# Design review: an antibody Fv against VapB2

The target is the antitoxin VapB2 from Mycobacterium tuberculosis: MSDVLIRDIPDDVLASLDAIAARLGLSRTEYIRRRLAQDAQTARVTVTAADLRRLRGAVAGLGDPELMRQAWR

The starting Fv is: VH: QVQLVQSGAEVKKPGASVKVSCKASGYTFTDSLMHWVRQAPGQGLEWIGYILIKYGYTYYNQKFKNRVTMTRDTSTSTAYMELSRLRSEDTAVYYCARQKIPTGDTPTMDVIWGQGTTLTVSS VL: DIQMTQSPSSLSASVGDRVTITCKASQSLYLLDLNFLNWYQQKPGKAPKLLIYAASNLQSGVPSRFSGSGSGTDFTLTISPVQAEDFATYYCQQTVDVPITFGAGTKLELK

The predicted pose of the binder on its target:
């Protein structure tokens, strides 16, 4: 479990986040923690088989063996 | 005891304004989100907006954005909602509802409602 | 705006019955591993009273005969067994997005 300090957040942004968290029944900290976890999870889920097939097709069309090896390292 | 006491019933003509008060007691007024909700006779509930008491930050339902103003006075623990350019369809009971800002790790919902303020808008 | 559709608009029941009320949202209410759907009870001339929050969490002081279920867009309030004090109007509410919106209500009447 790690802590992160973020400085220089505009007051109106922070107030908006506090209002959103409150209406959801979450503390500021819990709202931010859940948003970070969801963002990290969403990044993992958005890579699909179709995305990987498109990447493989694009690299294969170039005909450069070194580029292919780097793309799949 | 947590309590919200609203101002008394109002009768207004079309085009006028109304300002409803909601006096809070029994909790830390600044640690709350205050909602305003109305209910026309025989109808359901309609959310008007909220004010984050500590900062005075407001968000209004777009339907009311140009006619509603929400304010508060922390020295008297009182929230206000003013609705201008009244129409007959603004006839409703107007509620304030305090939502406590959570401080813990789990989702919670702590909402207390005022008794309602009846507004009648008629010619 | 997220539209909330309740059904039925009214129903009749006897004390001791099991009653279900449904609520459908025009968009998913699932966010941050939670479903932000609340249930309110309202009696004539009274302010609404929160029964259930986050789809299934029973508010403090609310009898366990009330329960909530569902996820995403489809939600159910169950009252079992119905008691005399339960004849009222019930509203679902979403808080996922602003404007906060309510269902049109379901009136539970004594048969």

The site centres on a target helix carrying A15, A19, A22, R23 and L24, the loop G25–S27, and the following helix with E30, Y31, R34, R35 and Q38. CDR-H1 and CDR-H2 lie along the first helix, CDR-H3 follows the loop, CDR-L3 meets target R23, and CDR-L1 spans both helices.

Binder residues are labelled heavy or light, and numbering is sequential along each chain. All structures and binding changes here are computed predictions, with no measurement to confirm them.

## 1. Heavy L52F, light L34Y and light F36D

Incorporating heavy L52F, light L34Y and light F36D is predicted to reduce affinity sharply. The original side chains rest against target A15 and A19, R34, and L24, respectively. The mutant cannot be placed reliably, so its contacts offer no explanation, although a carboxylate beside a leucine is plausibly costly. The starting design remains the running best.

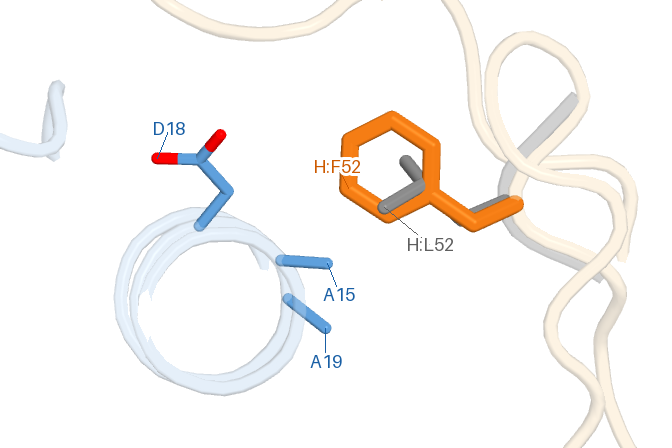
Heavy L52F near target A15, D18 and A19, with the old binder overlaid on the new pose, the old side chain gray, the new one orange and the target blue. The close-ups each come from a single predicted structure, whose polar contacts are dashed; the text goes by what most predictions agree on, which may be fewer bonds.

## 2. Heavy D105P, light F36I and light T95I

There is reason to expect that heavy D105P, light F36I and light T95I together make binding weaker. Heavy P105 removes a negative charge near target E30, light I36 still meets target L24, and light I95 adds packing against target R23. However, heavy G104 loses its backbone hydrogen bond to target S27, and heavy Y50 its packing on R23. These losses may outweigh the gains, and the set is dropped.

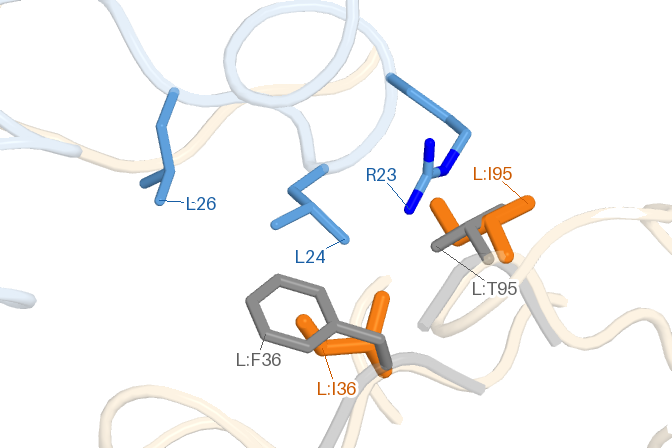
Light T95I and F36I beside target R23, L24 and L26.

## 3. Heavy Y57N, heavy P102S and light L32Q

Where heavy Y57N, heavy P102S and light L32Q are made, modelled affinity slips. Heavy N57 gives up the tyrosine's packing and hydrogen bond at target S16, while heavy S102 adds a bond to the target G25 backbone. Light Q32 reaches target Q41 but leaves Y31 and R35. The new polar contacts seem not to repay the lost packing, and none of the mutations is kept.

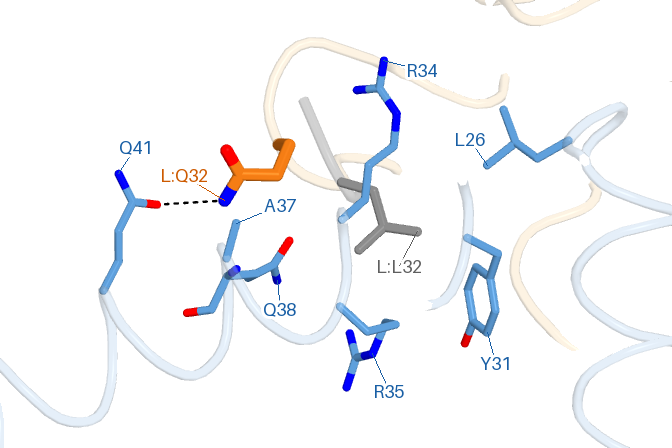
Light L32Q among target Y31, R34, R35, Q38 and Q41.

## 4. Light L31F

After light L31F, predicted affinity is higher. The CDR-L1 leucine only grazes target L24, R35 and Q38, whereas phenylalanine settles against L24, probably covering that hydrophobic side chain better. Heavy Q99 also gains a hydrogen bond to the target R23 backbone. This mutant becomes the running best.

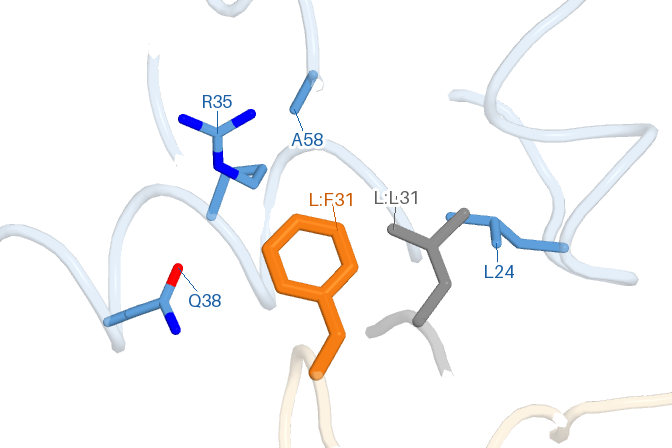
Light L31F with target L24, R35 and Q38.

## 5. Light D33G, F36A and T95S

Incorporating light D33G, F36A and T95S is expected to reduce affinity. Light position 33 stays marginal to target R34, and light A36 scarcely reaches target L24. Light S95 adds a hydrogen bond to the target R23 backbone, but heavy Q99 loses its own, and heavy L33 comes away from target A22 and R23. No single cause can be separated, and the running best stands.

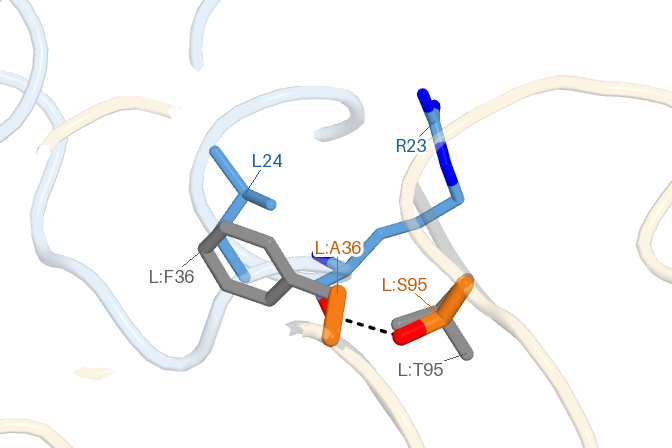
Light T95S and F36A near target R23 and L24, with the old binder overlaid on the new pose.

## 6. Heavy T103L

Heavy T103L is expected to make binding neither stronger nor weaker. Either side chain only brushes target S27, so the extra hydrophobic surface probably has little to cover. Heavy Y55 gains hydrogen bonds to target D18 and R28 without evident benefit. The threonine stays.

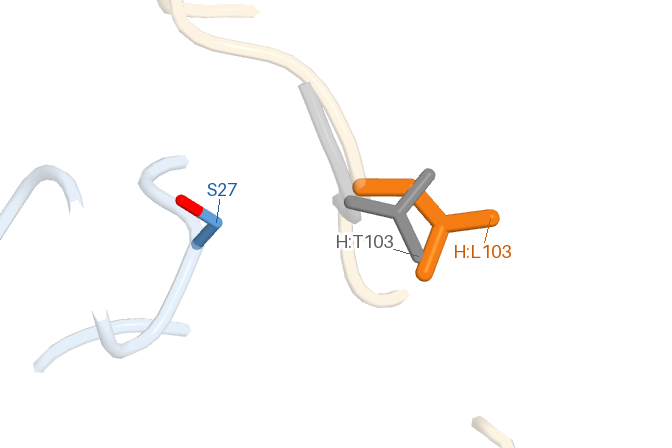
Heavy T103L beside target S27.

## 7. Heavy G104L, heavy M109I and light L34D

Where heavy G104L, heavy M109I and light L34D are made, computed affinity falls steeply. Heavy L104 keeps the backbone bond to target S27, and heavy I109 only skims target A22–G25. Light D34 trades packing on target R34 for a salt bridge, while heavy L33 loses target A22 and R23. The charge pair may be poor compensation for lost nonpolar contact. The set is discarded.

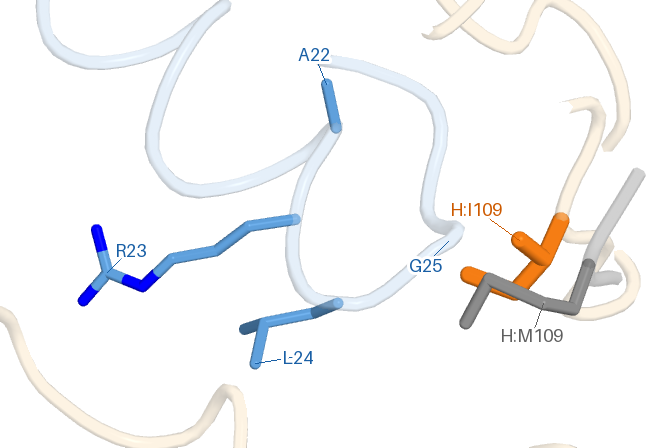
Heavy M109I near target A22, R23, L24 and G25.

## 8. Light V96R

After light V96R, predicted affinity is about the same. This CDR-L3 position bonds to target R23 through its backbone, which arginine can do as well as valine. New contacts from heavy Y50 to target D64 and heavy Y57 to target L67 bring no clear advantage, and the valine stays.

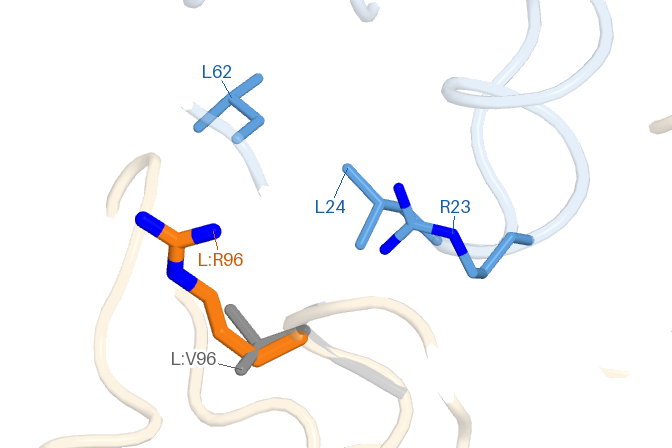
Light V96R near target R23, L24 and L62, with the old binder overlaid on the new pose.

## 9. Heavy D31S, light F31L and light F36A

Incorporating heavy D31S, light F31L and light F36A is predicted to leave affinity largely unaltered. Heavy position 31 has no stable target contact either way. Light L31 still rests on target L24, while light A36 mostly withdraws from it. Light L34 now meets that leucine too, which may offset removing the rings. The running best is unchanged.

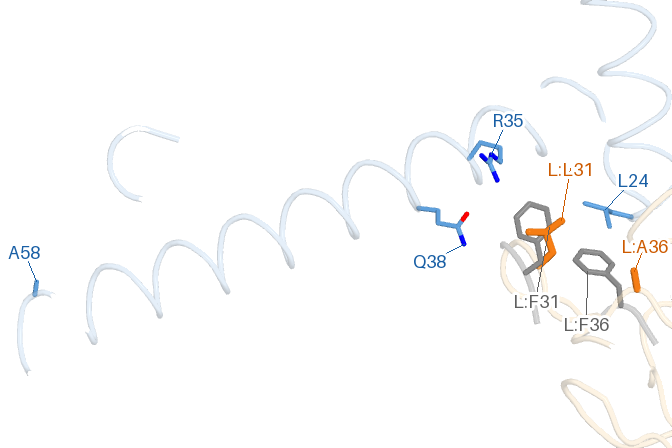
Light F31L and F36A with target L24, R35 and Q38.

## 10. Heavy G104D

There is reason to expect that heavy G104D makes little difference to binding. Aspartate preserves the backbone hydrogen bond to target S27, suggesting that the main chain does the work here. The mutation is not carried forward.

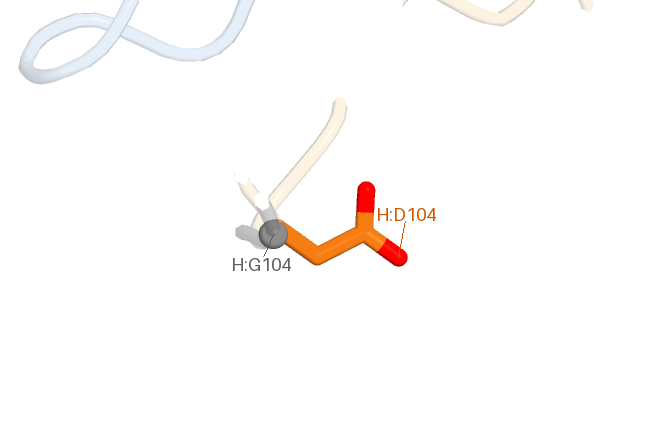
Heavy G104D, with no target residue close enough to draw.

## 11. Heavy L52E, P102H and G104H

Where heavy L52E, P102H and G104H are made, modelled affinity slips. Heavy E52 loses the leucine's packing on target A15, D18 and A19, a nonpolar and acidic patch that probably suits glutamate poorly. Heavy H102 shifts from target G25 and L26 to S27 and R28, and heavy P107 also leaves L26. Heavy H104 keeps its backbone bond. Either disturbed region could be responsible, and the set is dropped.

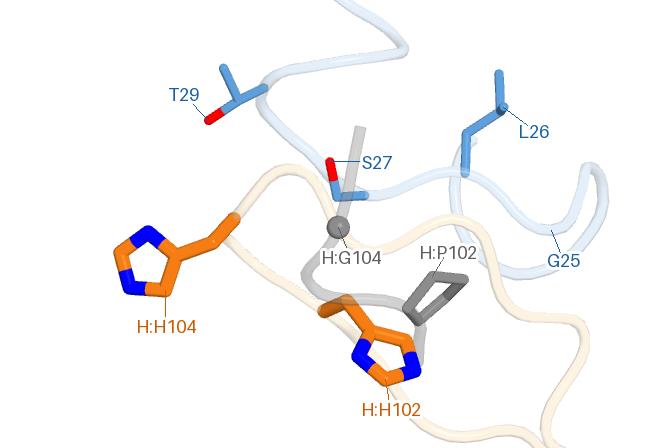
Heavy P102H and G104H along target G25, L26, S27 and T29.

## 12. Heavy Y55I

After heavy Y55I, computed affinity is essentially the same. Isoleucine covers target A15 as tyrosine does, so this small methyl group apparently needs no aromatic partner. The tyrosine stays.

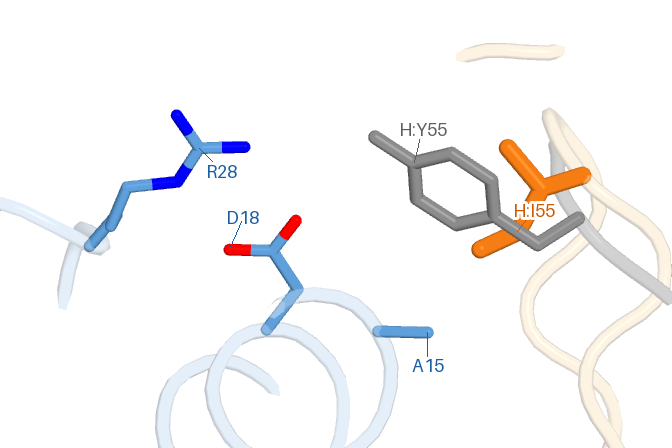
Heavy Y55I near target A15, D18 and R28.

## 13. Light L32V

Incorporating light L32V is predicted to reduce affinity. Valine retains backbone hydrogen bonding and lies against target R34 and R35, but no longer packs with Y31 or Q38. Leucine's extra length seems necessary to span this helix face, and it is retained.

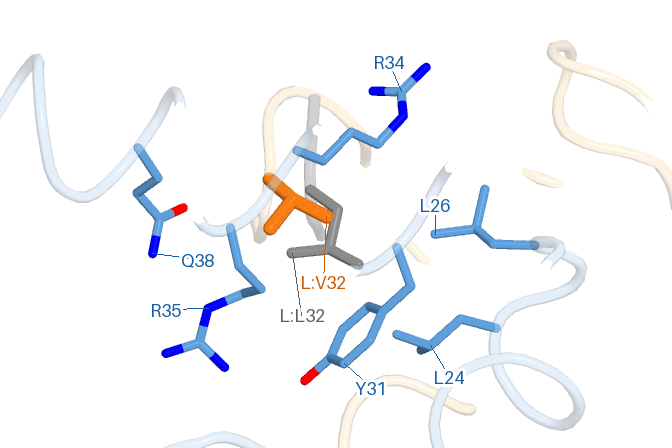
Light L32V among target Y31, R34, R35 and Q38.

## 14. Light T95I

There is reason to expect that light T95I makes binding slightly stronger. The backbone bond to target R23 persists, and isoleucine adds packing against R23 and L24, plausibly a better match for their aliphatic surfaces than a hydroxyl. This suggests that mutant 2 suffers from its other mutations or their combination. Light T95I joins light L31F in the running best.

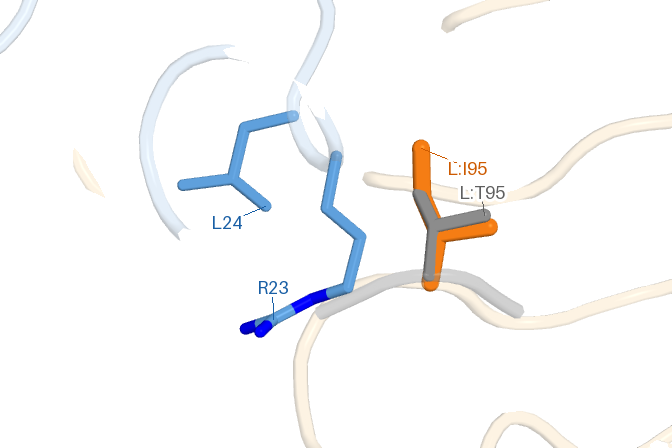
Light T95I beside target R23 and L24.

## 15. Heavy S32A, D105P and P107I

Where heavy S32A, D105P and P107I are made, predicted affinity climbs slightly. Heavy position 32 makes no lasting target contact. Heavy P105 gives up a salt bridge with target R33 but removes the like charge near E30, and heavy I107 extends packing from target L26 to G25. Charge relief and broader packing may both help, though neither is isolated. All three mutations enter the running best.

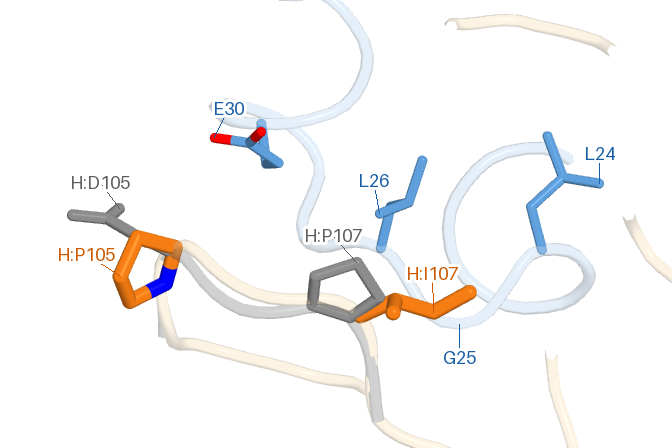
Heavy P107I and D105P near target G25, L26 and E30, with the old binder overlaid on the new pose.

## 16. Heavy T106G

After heavy T106G, modelled affinity is about the same. Threonine only grazes target G25, while glycine makes a backbone hydrogen bond to target E30. Added loop flexibility might cancel that gain. The threonine stays.

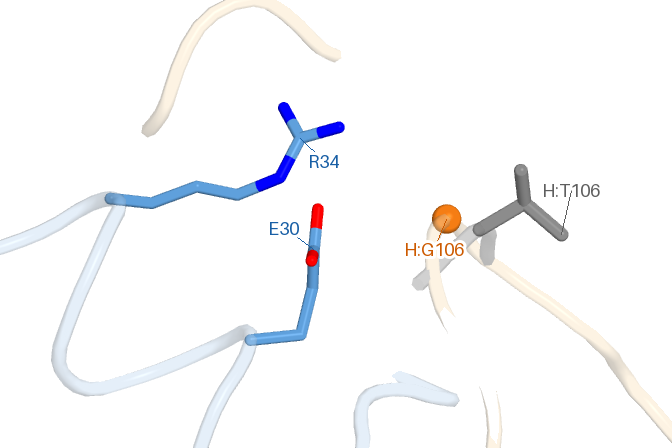
Heavy T106G near target E30 and R34.

## 17. Heavy T108P, light Y30D and light F31L

Incorporating heavy T108P, light Y30D and light F31L is expected to reduce affinity greatly. Heavy P108 loses the main-chain hydrogen bond with target G25, a plausible cause because proline lacks an amide hydrogen and constrains the backbone. Light position 30 has no stable contact either way, and light L31 still meets target L24, but neither change can be ruled out. The set is discarded.

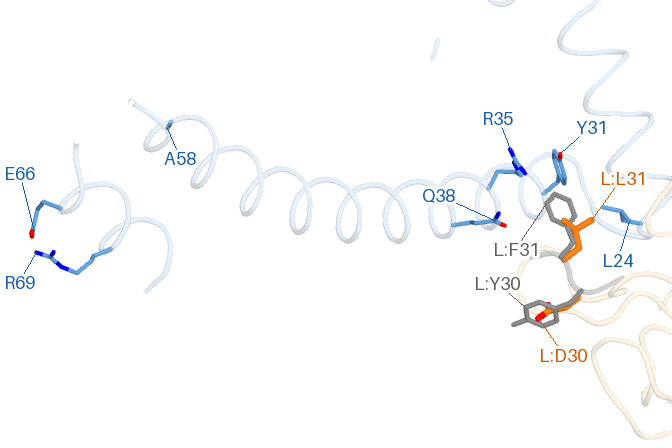
Light F31L and Y30D with target L24, Y31, R35 and Q38.

## 18. Heavy P102S

Heavy P102S is expected to make binding neither stronger nor weaker. Serine stays against target L26 and replaces packing on G25 with a hydrogen bond to its backbone. That bond may balance lost packing, including that of heavy Y50 and Y57 along the first target helix. The proline stays.

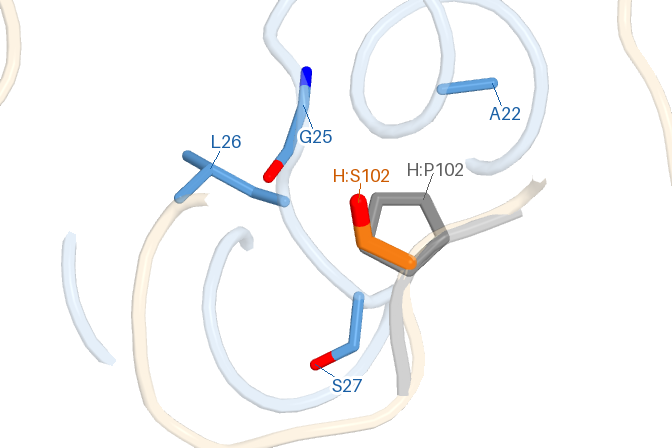
Heavy P102S beside target A22, G25, L26 and S27.

## 19. Heavy P102H

Where heavy P102H is made, predicted affinity slips. Histidine still lies against target G25 and L26, so local contacts do not explain the decline. Its bulk may shift the fit, since heavy Y50 loses packing on target R23 and heavy Y57 on target A15. The mutation is not kept.

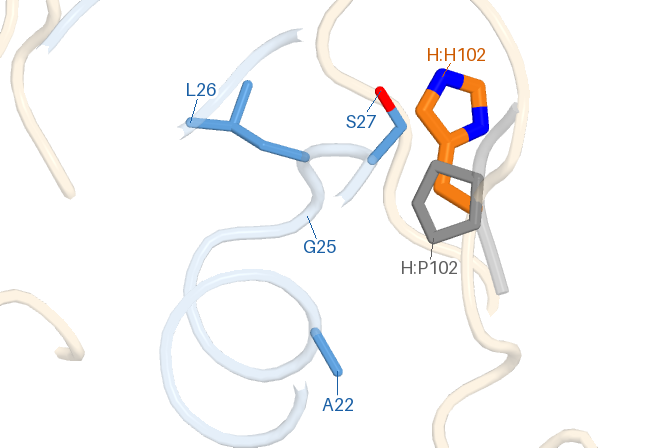
Heavy P102H beside target A22, G25, L26 and S27.

## The overall best design

The best design carries heavy S32A, D105P and P107I with light L31F and T95I. It has a confidently modelled interface and is predicted to bind far better than the start.

Its sequence is: VH: QVQLVQSGAEVKKPGASVKVSCKASGYTFTDALMHWVRQAPGQGLEWIGYILIKYGYTYYNQKFKNRVTMTRDTSTSTAYMELSRLRSEDTAVYYCARQKIPTGPTITMDVIWGQGTTLTVSS VL: DIQMTQSPSSLSASVGDRVTITCKASQSLYFLDLNFLNWYQQKPGKAPKLLIYAASNLQSGVPSRFSGSGSGTDFTLTISPVQAEDFATYYCQQIVDVPITFGAGTKLELK

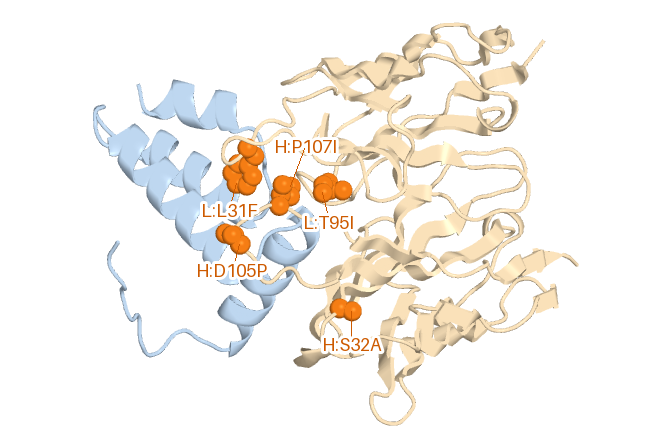
The final complex, with the target pale blue, the binder pale orange and side chains that differ from the start as orange spheres.

## What VapB2 wants from a binder

The predictions favor nonpolar cover around target R23 and L24. Phenylalanine at light 31 and, more modestly, isoleucine at light 95 each help alone, while the backbones of light 95 and 96 hydrogen-bond to the arginine. Light 32 does best as leucine, which reaches target Y31. Heavy L33, Y50, L52 and Y57 line the first target helix, and heavy 55 accepts tyrosine or isoleucine.

Along the target loop, the models favor preserving the backbone bonds from heavy 104 to target S27 and heavy 108 to target G25. Heavy 102 suits a compact proline or serine. Proline at heavy 105 and isoleucine at heavy 107 are supported only as part of a group. Single changes at heavy 103, 104 and 106 or light 96 gain nothing clear.

The predictions argue against shortening light 32 or placing histidine at heavy 102. Less certainly, because the evidence comes from combined mutations, they disfavor proline at heavy 108 and acidic residues at heavy 52, light 34 or light 36. Across these mutants, an added hydrogen bond or salt bridge is by itself a poor guide to predicted affinity.